Mutations in an antibody Fv modelled against a carrier domain-containing protein

The target is a carrier domain-containing protein from Actinomycetes.

Target sequence: MGTTTDPRSRIAALVSEATGGEVSAVDVLGGGSLMALGVDSLGLLRLVDALELEYGVEVELTAPGQRLDTVDDLVAIVARG

Starting Fv, numbered sequentially along each chain: VH: QVQLQESGPGLVKPSETLSLTCTVSGFSHSFIIWHWVRQAPGKGLEWLGVILNIDNAVYNTPFTSRLTISVDTSKNQFSLKLSSVTAADTAVYYCARQRQATFDHWGQGTLVTVSS VL: EIVLTQSPDFQSVTPKEKVTITCRASQSVDIWFHWYQQKPDQSPKLLIKHTSESASGIPSRFSGSGSGTDFTLTINSLEAEDAATYYCQQSNSVFLTFGQGTKLEIK

In silico complex, binder last:
Amino acid sequence: MGTTTDPRSRIAALVSEATGGEVSAVDVLGGGSLMALGVDSLGLLRLVDALELEYGVEVELTAPGQRLDTVDDLVAIVARG
Amino acid sequence: QVQLQESGPGLVKPSETLSLTCTVSGFSHSFIIWHWVRQAPGKGLEWLGVILNIDNAVYNTPFTSRLTISVDTSKNQFSLKLSSVTAADTAVYYCARQRQATFDHWGQGTLVTVSS
Amino acid sequence: EIVLTQSPDFQSVTPKEKVTITCRASQSVDIWFHWYQQKPDQSPKLLIKHTSESASGIPSRFSGSGSGTDFTLTINSLEAEDAATYYCQQSNSVFLTFGQGTKLEIK
């Protein structure tokens, strides 16, 4: 941490872009639920594709016991890949 | 070596429910977005829907009242139920994996005929 | 609904010819545009993703181009094995759609 290329900030930007900017990166960085912030089905599909393209990882939306609900959940997935 | 295999009855009577399962096998319990697509004989491809998570599926508009897509992660299975079928629902049904916004893996397809 | 209209519906072709298939979207789909090949009694196979990126294992004679609403699949020097039906597909909406298909047959 400590650079402008922080993964958490980049992932928050990707979430915002996936919603066409309807959900702000600042709100995503707050750590709240992505669904509660307004990320919809198209946003989720776009986000999955964006994460795969940028980080080369597959995002599991249906894994038992795994949460894909906050930006920190996404950071954890990217870090494992 | 991810493999997709559709299974279910090949013949369904009109007004009944068509029920199919897609079984995923191979190395990975990969966490892939799964779609259902069908193709009536001699016709083009028609997207039916996608499952996004256990509680969230998106259906093509004409099917919203008749179609249910679900997942059983403990069995690596995806299911399709289409109620109140007619002859127009006769088709080859495919499950397909989405990756990078595309369908890079398809099942072999299973023909379902709706007939008395 | 984003409607994709392919042209032509059918084309009889000779090996070694250059073949062009077009697809027009009813509204802009940005780069979220893809092409599939389907041979008789087989599942569709991804050819081109994101307008112009070849899928893994696809011969270099296949190329894609276009932007916005107008897209083209090109086969540079057709092979007999390329006889198939070709479908365009958009993923700019969560509601995915395919073109109606273009059937290529060998003369």

All structures and binding outcomes here are predictions, with no affinity measurements behind them.

Trial 1. Heavy F31N+I32A+A101L gives a poorer predicted binder than the starting design, which remains the parent sequence. In the parent, heavy Phe31 in CDR-H1 rests against target Glu60 and Ala63, heavy Ile32 grazes target Glu58, and the backbone of heavy Ala101 in CDR-H3 hydrogen-bonds to target Asp49. Smaller CDR-H1 side chains may sacrifice packing, but the variant cannot be placed reliably.

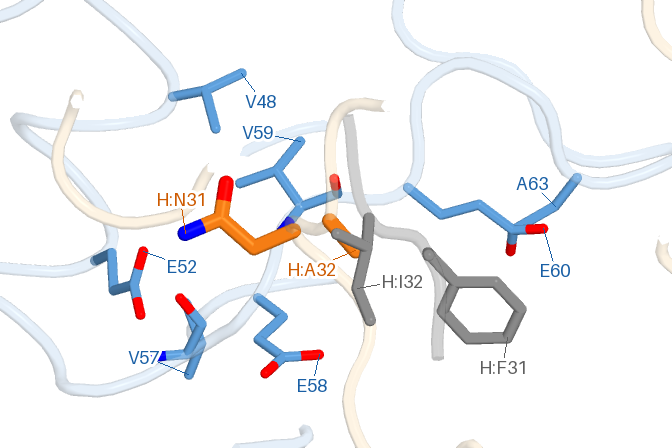
Heavy F31N+I32A laid onto the parent pose, with old side chains gray, new ones orange and target residues, including Glu58, Glu60 and Ala63, blue. Throughout, dashed lines are the polar contacts of just the one model drawn; the discussion ignores those that don't recur across predictions.

Trial 2. With heavy S30H+I32Y and light S93Y, the modelled interface deteriorates. Heavy Ser30 hydrogen-bonds to target Glu58 in the parent, while heavy Ile32 and light Ser93 make only marginal contact. Three added rings could crowd these positions, although no dependable pose confirms this.

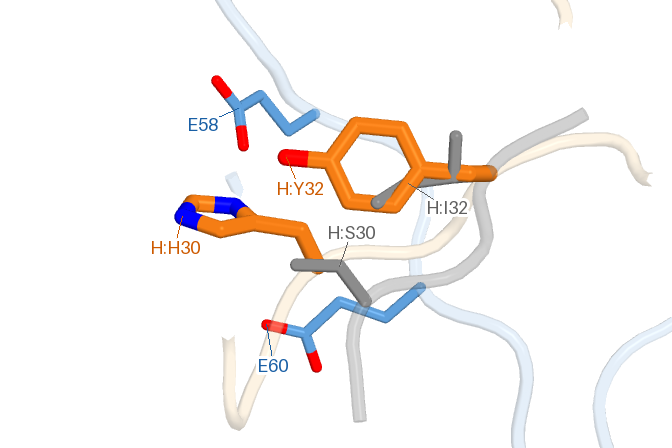
Heavy S30H+I32Y beside target Glu58 and Glu60.

Trial 3. Heavy L52D+R99K with light W32Y is a poorer predicted binder. In the parent, heavy Leu52 in CDR-H2 meets target Leu45, heavy Arg99 forms salt bridges with target Glu52 and Glu58, and light Trp32 lies against target Arg46. The new contacts are uncertain, but a carboxylate facing a leucine is a plausible cost.

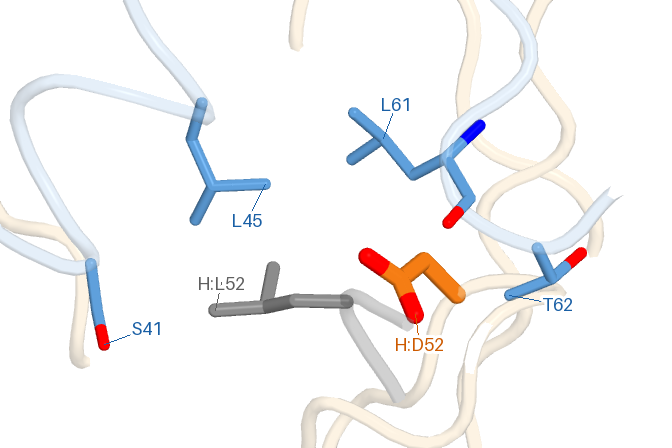
Heavy L52D overlaid on the parent pose, near target Ser41, Leu45 and Leu61.

Trial 4. Heavy F31H+N53L+V58R leaves predicted binding about the same and is not kept. Heavy His31 loses the phenylalanine's packing, heavy Leu53 contacts target Leu44 and Leu68 instead of Leu61, and heavy Arg58 hydrogen-bonds to target Ser41, which the valine only brushed. Heavy Ser30 and Ile32 also pick up target Leu61. Gains and losses appear to cancel.

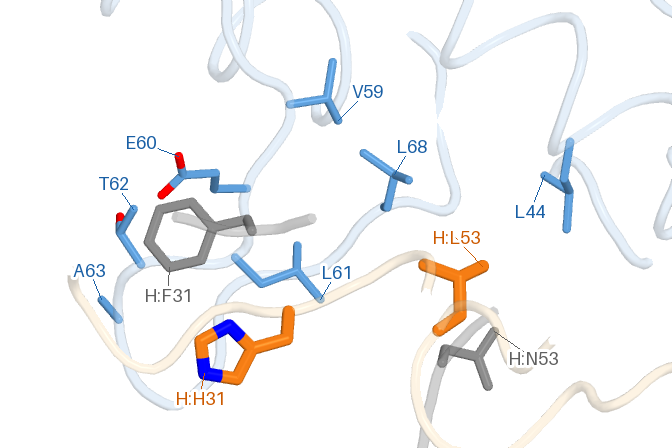
Heavy F31H+N53L with target Leu44, Glu60, Leu61 and Leu68.

Trial 5. After heavy R99Q+A101H and light W32A, the modelled interface deteriorates. No reliable pose emerges, but neutral glutamine cannot reproduce the salt bridges of heavy Arg99, and alanine offers target Arg46 much less surface than light Trp32. Either loss may contribute.

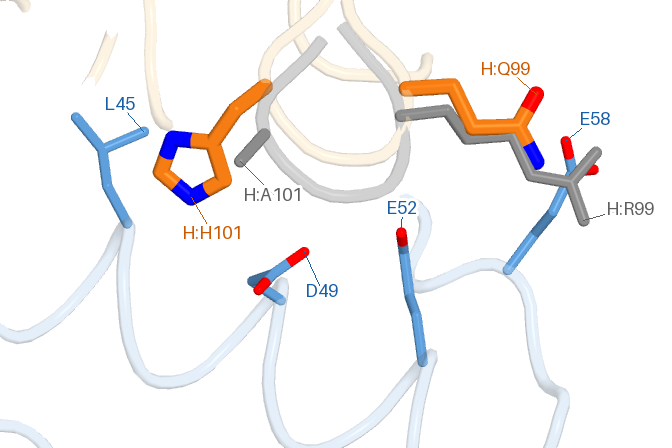
Heavy R99Q+A101H near target Asp49, Glu52 and Glu58.

Trial 6. Heavy F31H+R99K+A101H yields a comparable predicted binder, so the parent sequence stands. In a shifted pose, heavy Lys99 keeps the salt bridge to target Glu58 but not Glu52. Heavy His31 moves against target Glu58, and heavy His101 packs against target Asp49 in place of the backbone hydrogen bond. The bridge to target Glu52 thus seems dispensable here.

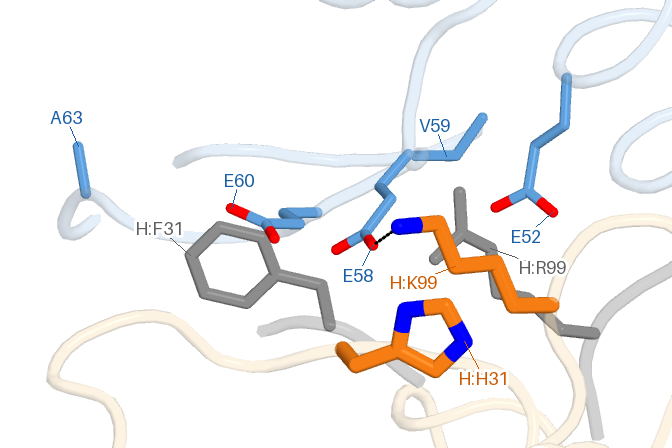
Heavy F31H+R99K with target Glu52, Glu58 and Glu60.

Trial 7. Heavy I54H+R99H+Q100Y makes a poorer predicted binder. Heavy Ile54 and Gln100 scarcely reach the target in the parent, whereas heavy Arg99 pairs with its glutamates. A mostly neutral histidine would substitute poorly in those pairs, though the variant's placement is unresolved.

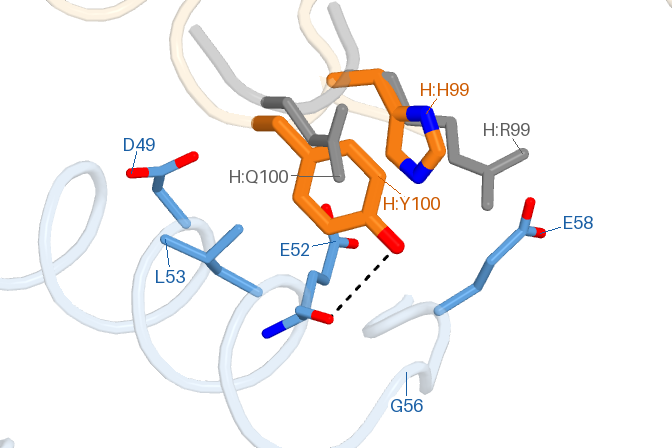
Heavy R99H+Q100Y beside target Asp49, Glu52, Leu53 and Glu58.

Trial 8. With heavy N53F+V58Y+A101Y, the modelled interface deteriorates. Aromatic rings replace compact residues beside target Leu61, Ser41 and Asp49, respectively. All three positions accept larger residues in trial 4 or 6, so these particular rings may fit badly, but there is no trustworthy pose to check.

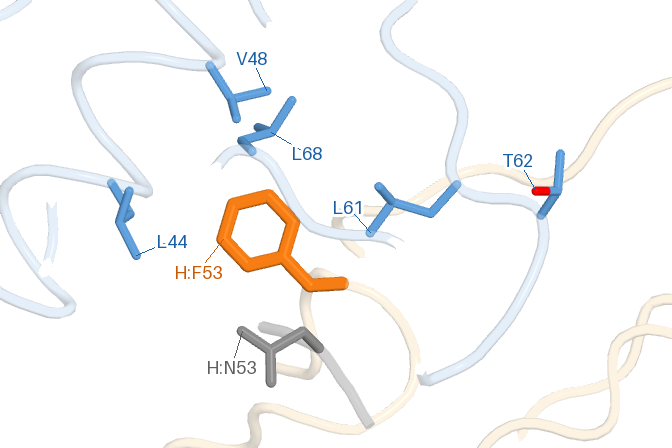
Heavy N53F among target Leu44, Val48, Leu61 and Leu68.

Trial 9. Heavy L52W+Q100I with light N92I produces a poorer predicted binder. Its geometry is uncertain. Tryptophan may be too bulky where heavy Leu52 meets target Leu45, and the isoleucines remove polar groups near target Asp49 and Arg46.

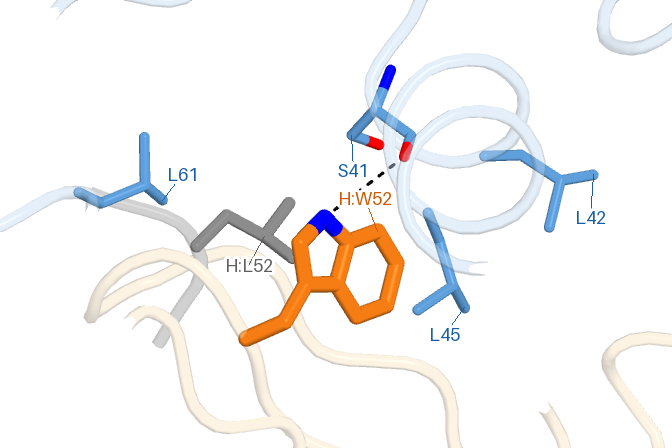
Heavy L52W near target Ser41, Leu42 and Leu45.

Trial 10. With heavy L52Y+R99F and light N92E, the modelled interface improves, and this variant becomes the parent sequence. Heavy Tyr52 retains contact with target Leu45, adds Leu44 and hydrogen-bonds to Ser41, suiting a hydrophobic patch with a polar edge. Light Glu92 in CDR-L3 turns a glancing contact with target Arg46 into a salt bridge and a backbone hydrogen bond. Heavy Phe99 gives up the arginine's salt bridges yet still lies against target Glu52 and Glu58. The pose shifts, bringing heavy Phe27 and His29 onto target Glu60, while heavy Gln98 loses its hydrogen bond to target Asp49. No single mutation can be credited.

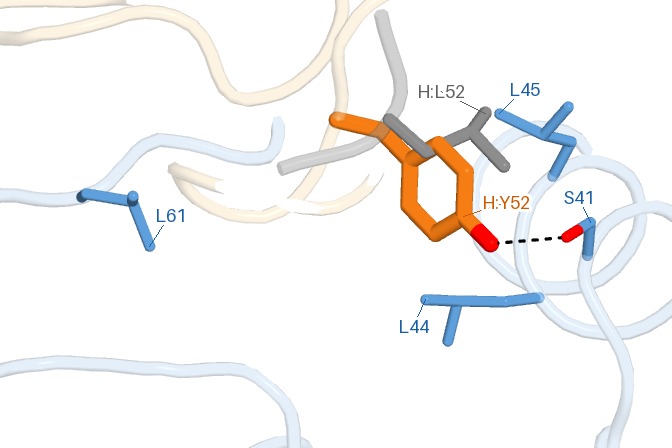
Heavy L52Y with target Ser41, Leu44 and Leu45.

Trial 11. Heavy S30G+F31L+N53S is a much poorer predicted binder than the new parent sequence. In that parent, heavy Asn53 packs and hydrogen-bonds with target Arg67 and Leu68, heavy Ser30 shares a backbone hydrogen bond with target Leu61, and heavy Phe31 is peripheral. The variant has no reliable pose; serine may fall short of the target loop, and glycine may loosen CDR-H1.

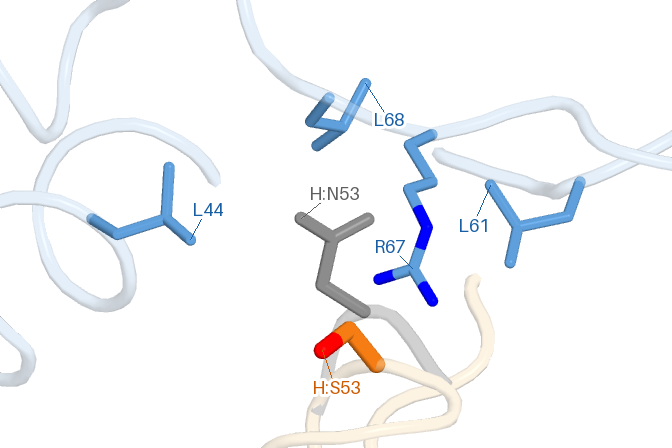
Heavy N53S overlaid on the parent pose, near target Arg67 and Leu68.

Trial 12. After heavy F27N+F31W+Q100Y, the modelled interface deteriorates sharply. In the parent, heavy Phe27 rests on target Glu60, and heavy Gln100 packs against target Leu53 while its backbone bonds to target Glu52. Removing one ring and adding bulk elsewhere could disturb both loops, but the new contacts cannot be established.

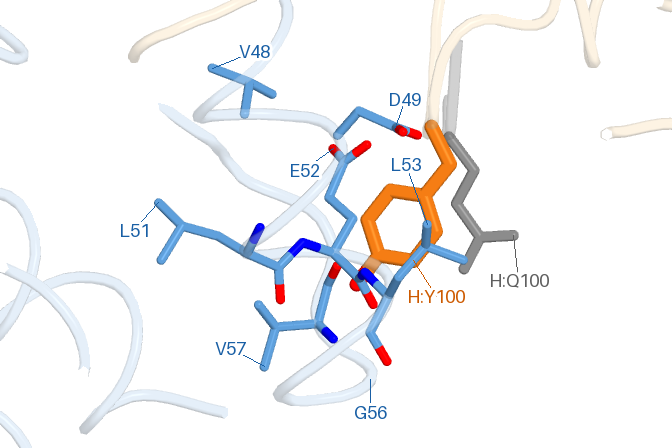
Heavy Q100Y laid onto the parent pose, beside target Asp49, Glu52 and Leu53.

Trial 13. Heavy N53V+F99P with light V94L gives a far poorer predicted binder. Without a dependable pose, the causes are inferred. Valine lacks the hydrogen-bonding amide of heavy Asn53, proline removes the ring of heavy Phe99 and constrains CDR-H3, and leucine enlarges light Val94 where it already touches target Leu45.

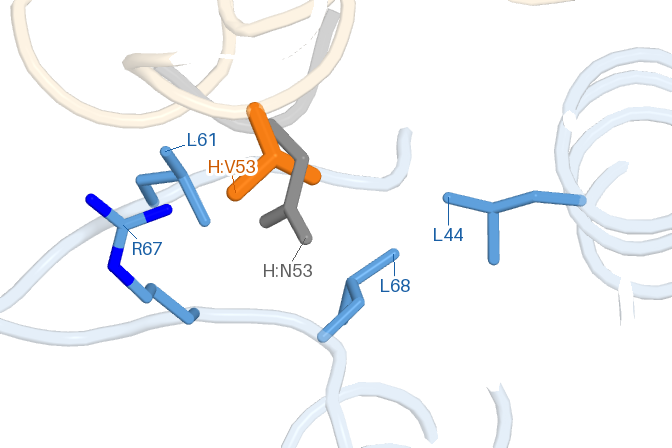
Heavy N53V superimposed on the parent pose, with target Leu61, Arg67 and Leu68.

Trial 14. With heavy F31L+Q98R and light W32R, the modelled interface improves greatly, and the variant becomes the parent sequence. Where glutamine only skimmed target Leu45, heavy Arg98 packs against it and forms a salt bridge with target Asp49, a good match for a long chain with a charged tip. Heavy Leu31 replaces a peripheral ring, packing against target Leu61 and bonding to it backbone to backbone. Light Arg32 loses the tryptophan's contacts with target Arg46 and Asp49. As the pose shifts, heavy Asn56 and Val58 engage target Ser41, and heavy Phe27 and His29 release their contacts. Heavy F31L also appears in trial 11, so it does not ensure a gain.

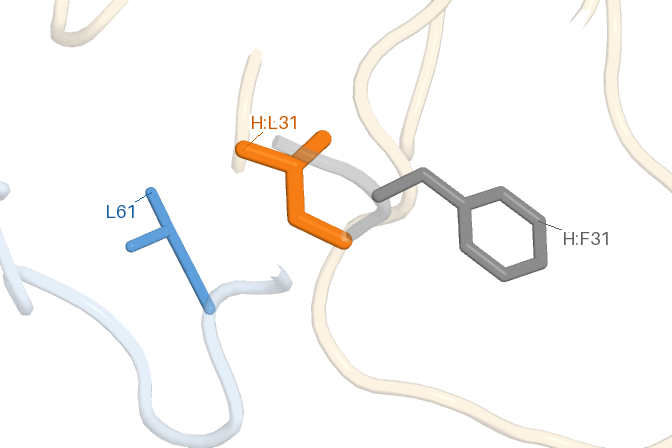
Heavy F31L beside target Leu61, with the previous binder laid onto the new pose.

Trial 15. Heavy S30G+V58H with light F33L is a much poorer predicted binder. Heavy Val58 touches target Ser41, Leu42 and Leu45, whereas histidine keeps only Ser41, and heavy Asn56 loses its hydrogen bond to that serine. Heavy Gly30 trades packing against target Thr62 for a backbone bond to Leu61. Light residue 33 makes no stable contact in either form. Lost hydrophobic packing in CDR-H2 may explain part of the decline.

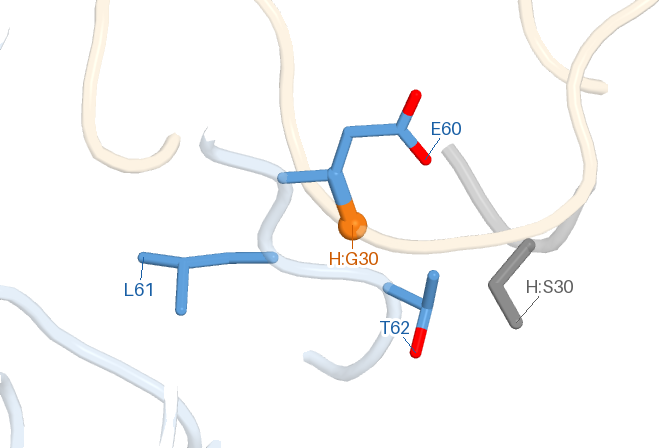
Heavy S30G near target Glu60, Leu61 and Thr62, with the parent laid onto the new pose.

Trial 16. With heavy S30G+N53S+A101G, the modelled interface deteriorates severely. Heavy Gly30 leaves target Thr62, heavy Ser53 loses target Arg67 and Leu68, and heavy Gly101 gives up a faint contact with target Asp49. The salt bridge from heavy Asp55 to target Arg67 also disappears, suggesting that heavy Asn53 helps hold CDR-H2 against this loop.

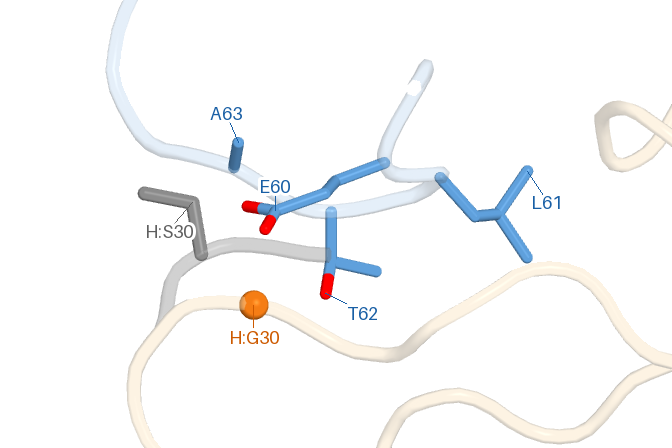
Heavy S30G with target Glu60, Leu61, Thr62 and Ala63.

The best design comes from trial 14 and carries heavy F31L+L52Y+Q98R+R99F with light W32R+N92E. It is a far better predicted binder than the start, with moderate confidence in its modelled interface.

Final sequence: VH: QVQLQESGPGLVKPSETLSLTCTVSGFSHSLIIWHWVRQAPGKGLEWLGVIYNIDNAVYNTPFTSRLTISVDTSKNQFSLKLSSVTAADTAVYYCARRFQATFDHWGQGTLVTVSS VL: EIVLTQSPDFQSVTPKEKVTITCRASQSVDIRFHWYQQKPDQSPKLLIKHTSESASGIPSRFSGSGSGTDFTLTINSLEAEDAATYYCQQSESVFLTFGQGTKLEIK

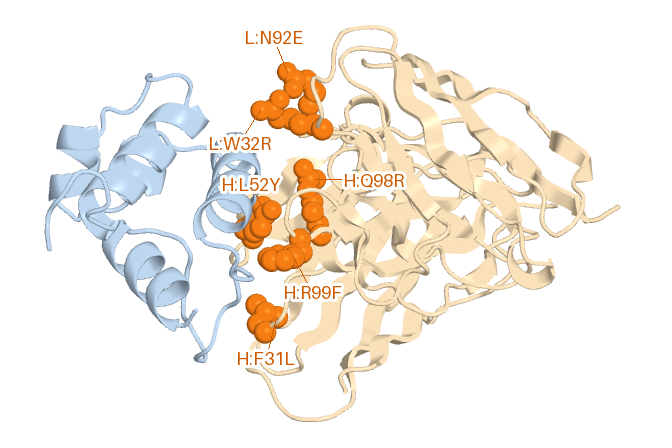
The final complex, with the target pale blue, the binder pale orange and side chains that differ from the start as orange spheres.

The predictions favor a binder that covers the target's helical leucines and pairs with the polar groups around them, mainly through the heavy chain. Heavy Tyr52 supplies a ring for target Leu44, Leu45, Val48 and Leu68, while hydrophobic heavy Val58 and light Val94 and Phe95 cover the patch around target Leu42 and Leu45. Positive heavy Arg97 and Arg98 meet target Glu58 and Asp49, and negative heavy Asp55 meets target Arg67. Amides at heavy 53, 56 and 100 hydrogen-bond to target Leu68, Ser41 and Glu52, respectively. Heavy Leu31 engages target Leu61, and heavy Phe99 spans target Glu52 and Gly56 to Glu58 without needing a charge.

The predictions disfavor variants with glycine at heavy 30, aspartate or tryptophan at heavy 52, serine, valine or phenylalanine at heavy 53, histidine or tyrosine at heavy 58, glutamine, histidine or proline at heavy 99, and tyrosine or isoleucine at heavy 100. Because every trial combines mutations, each of these preferences remains an inference.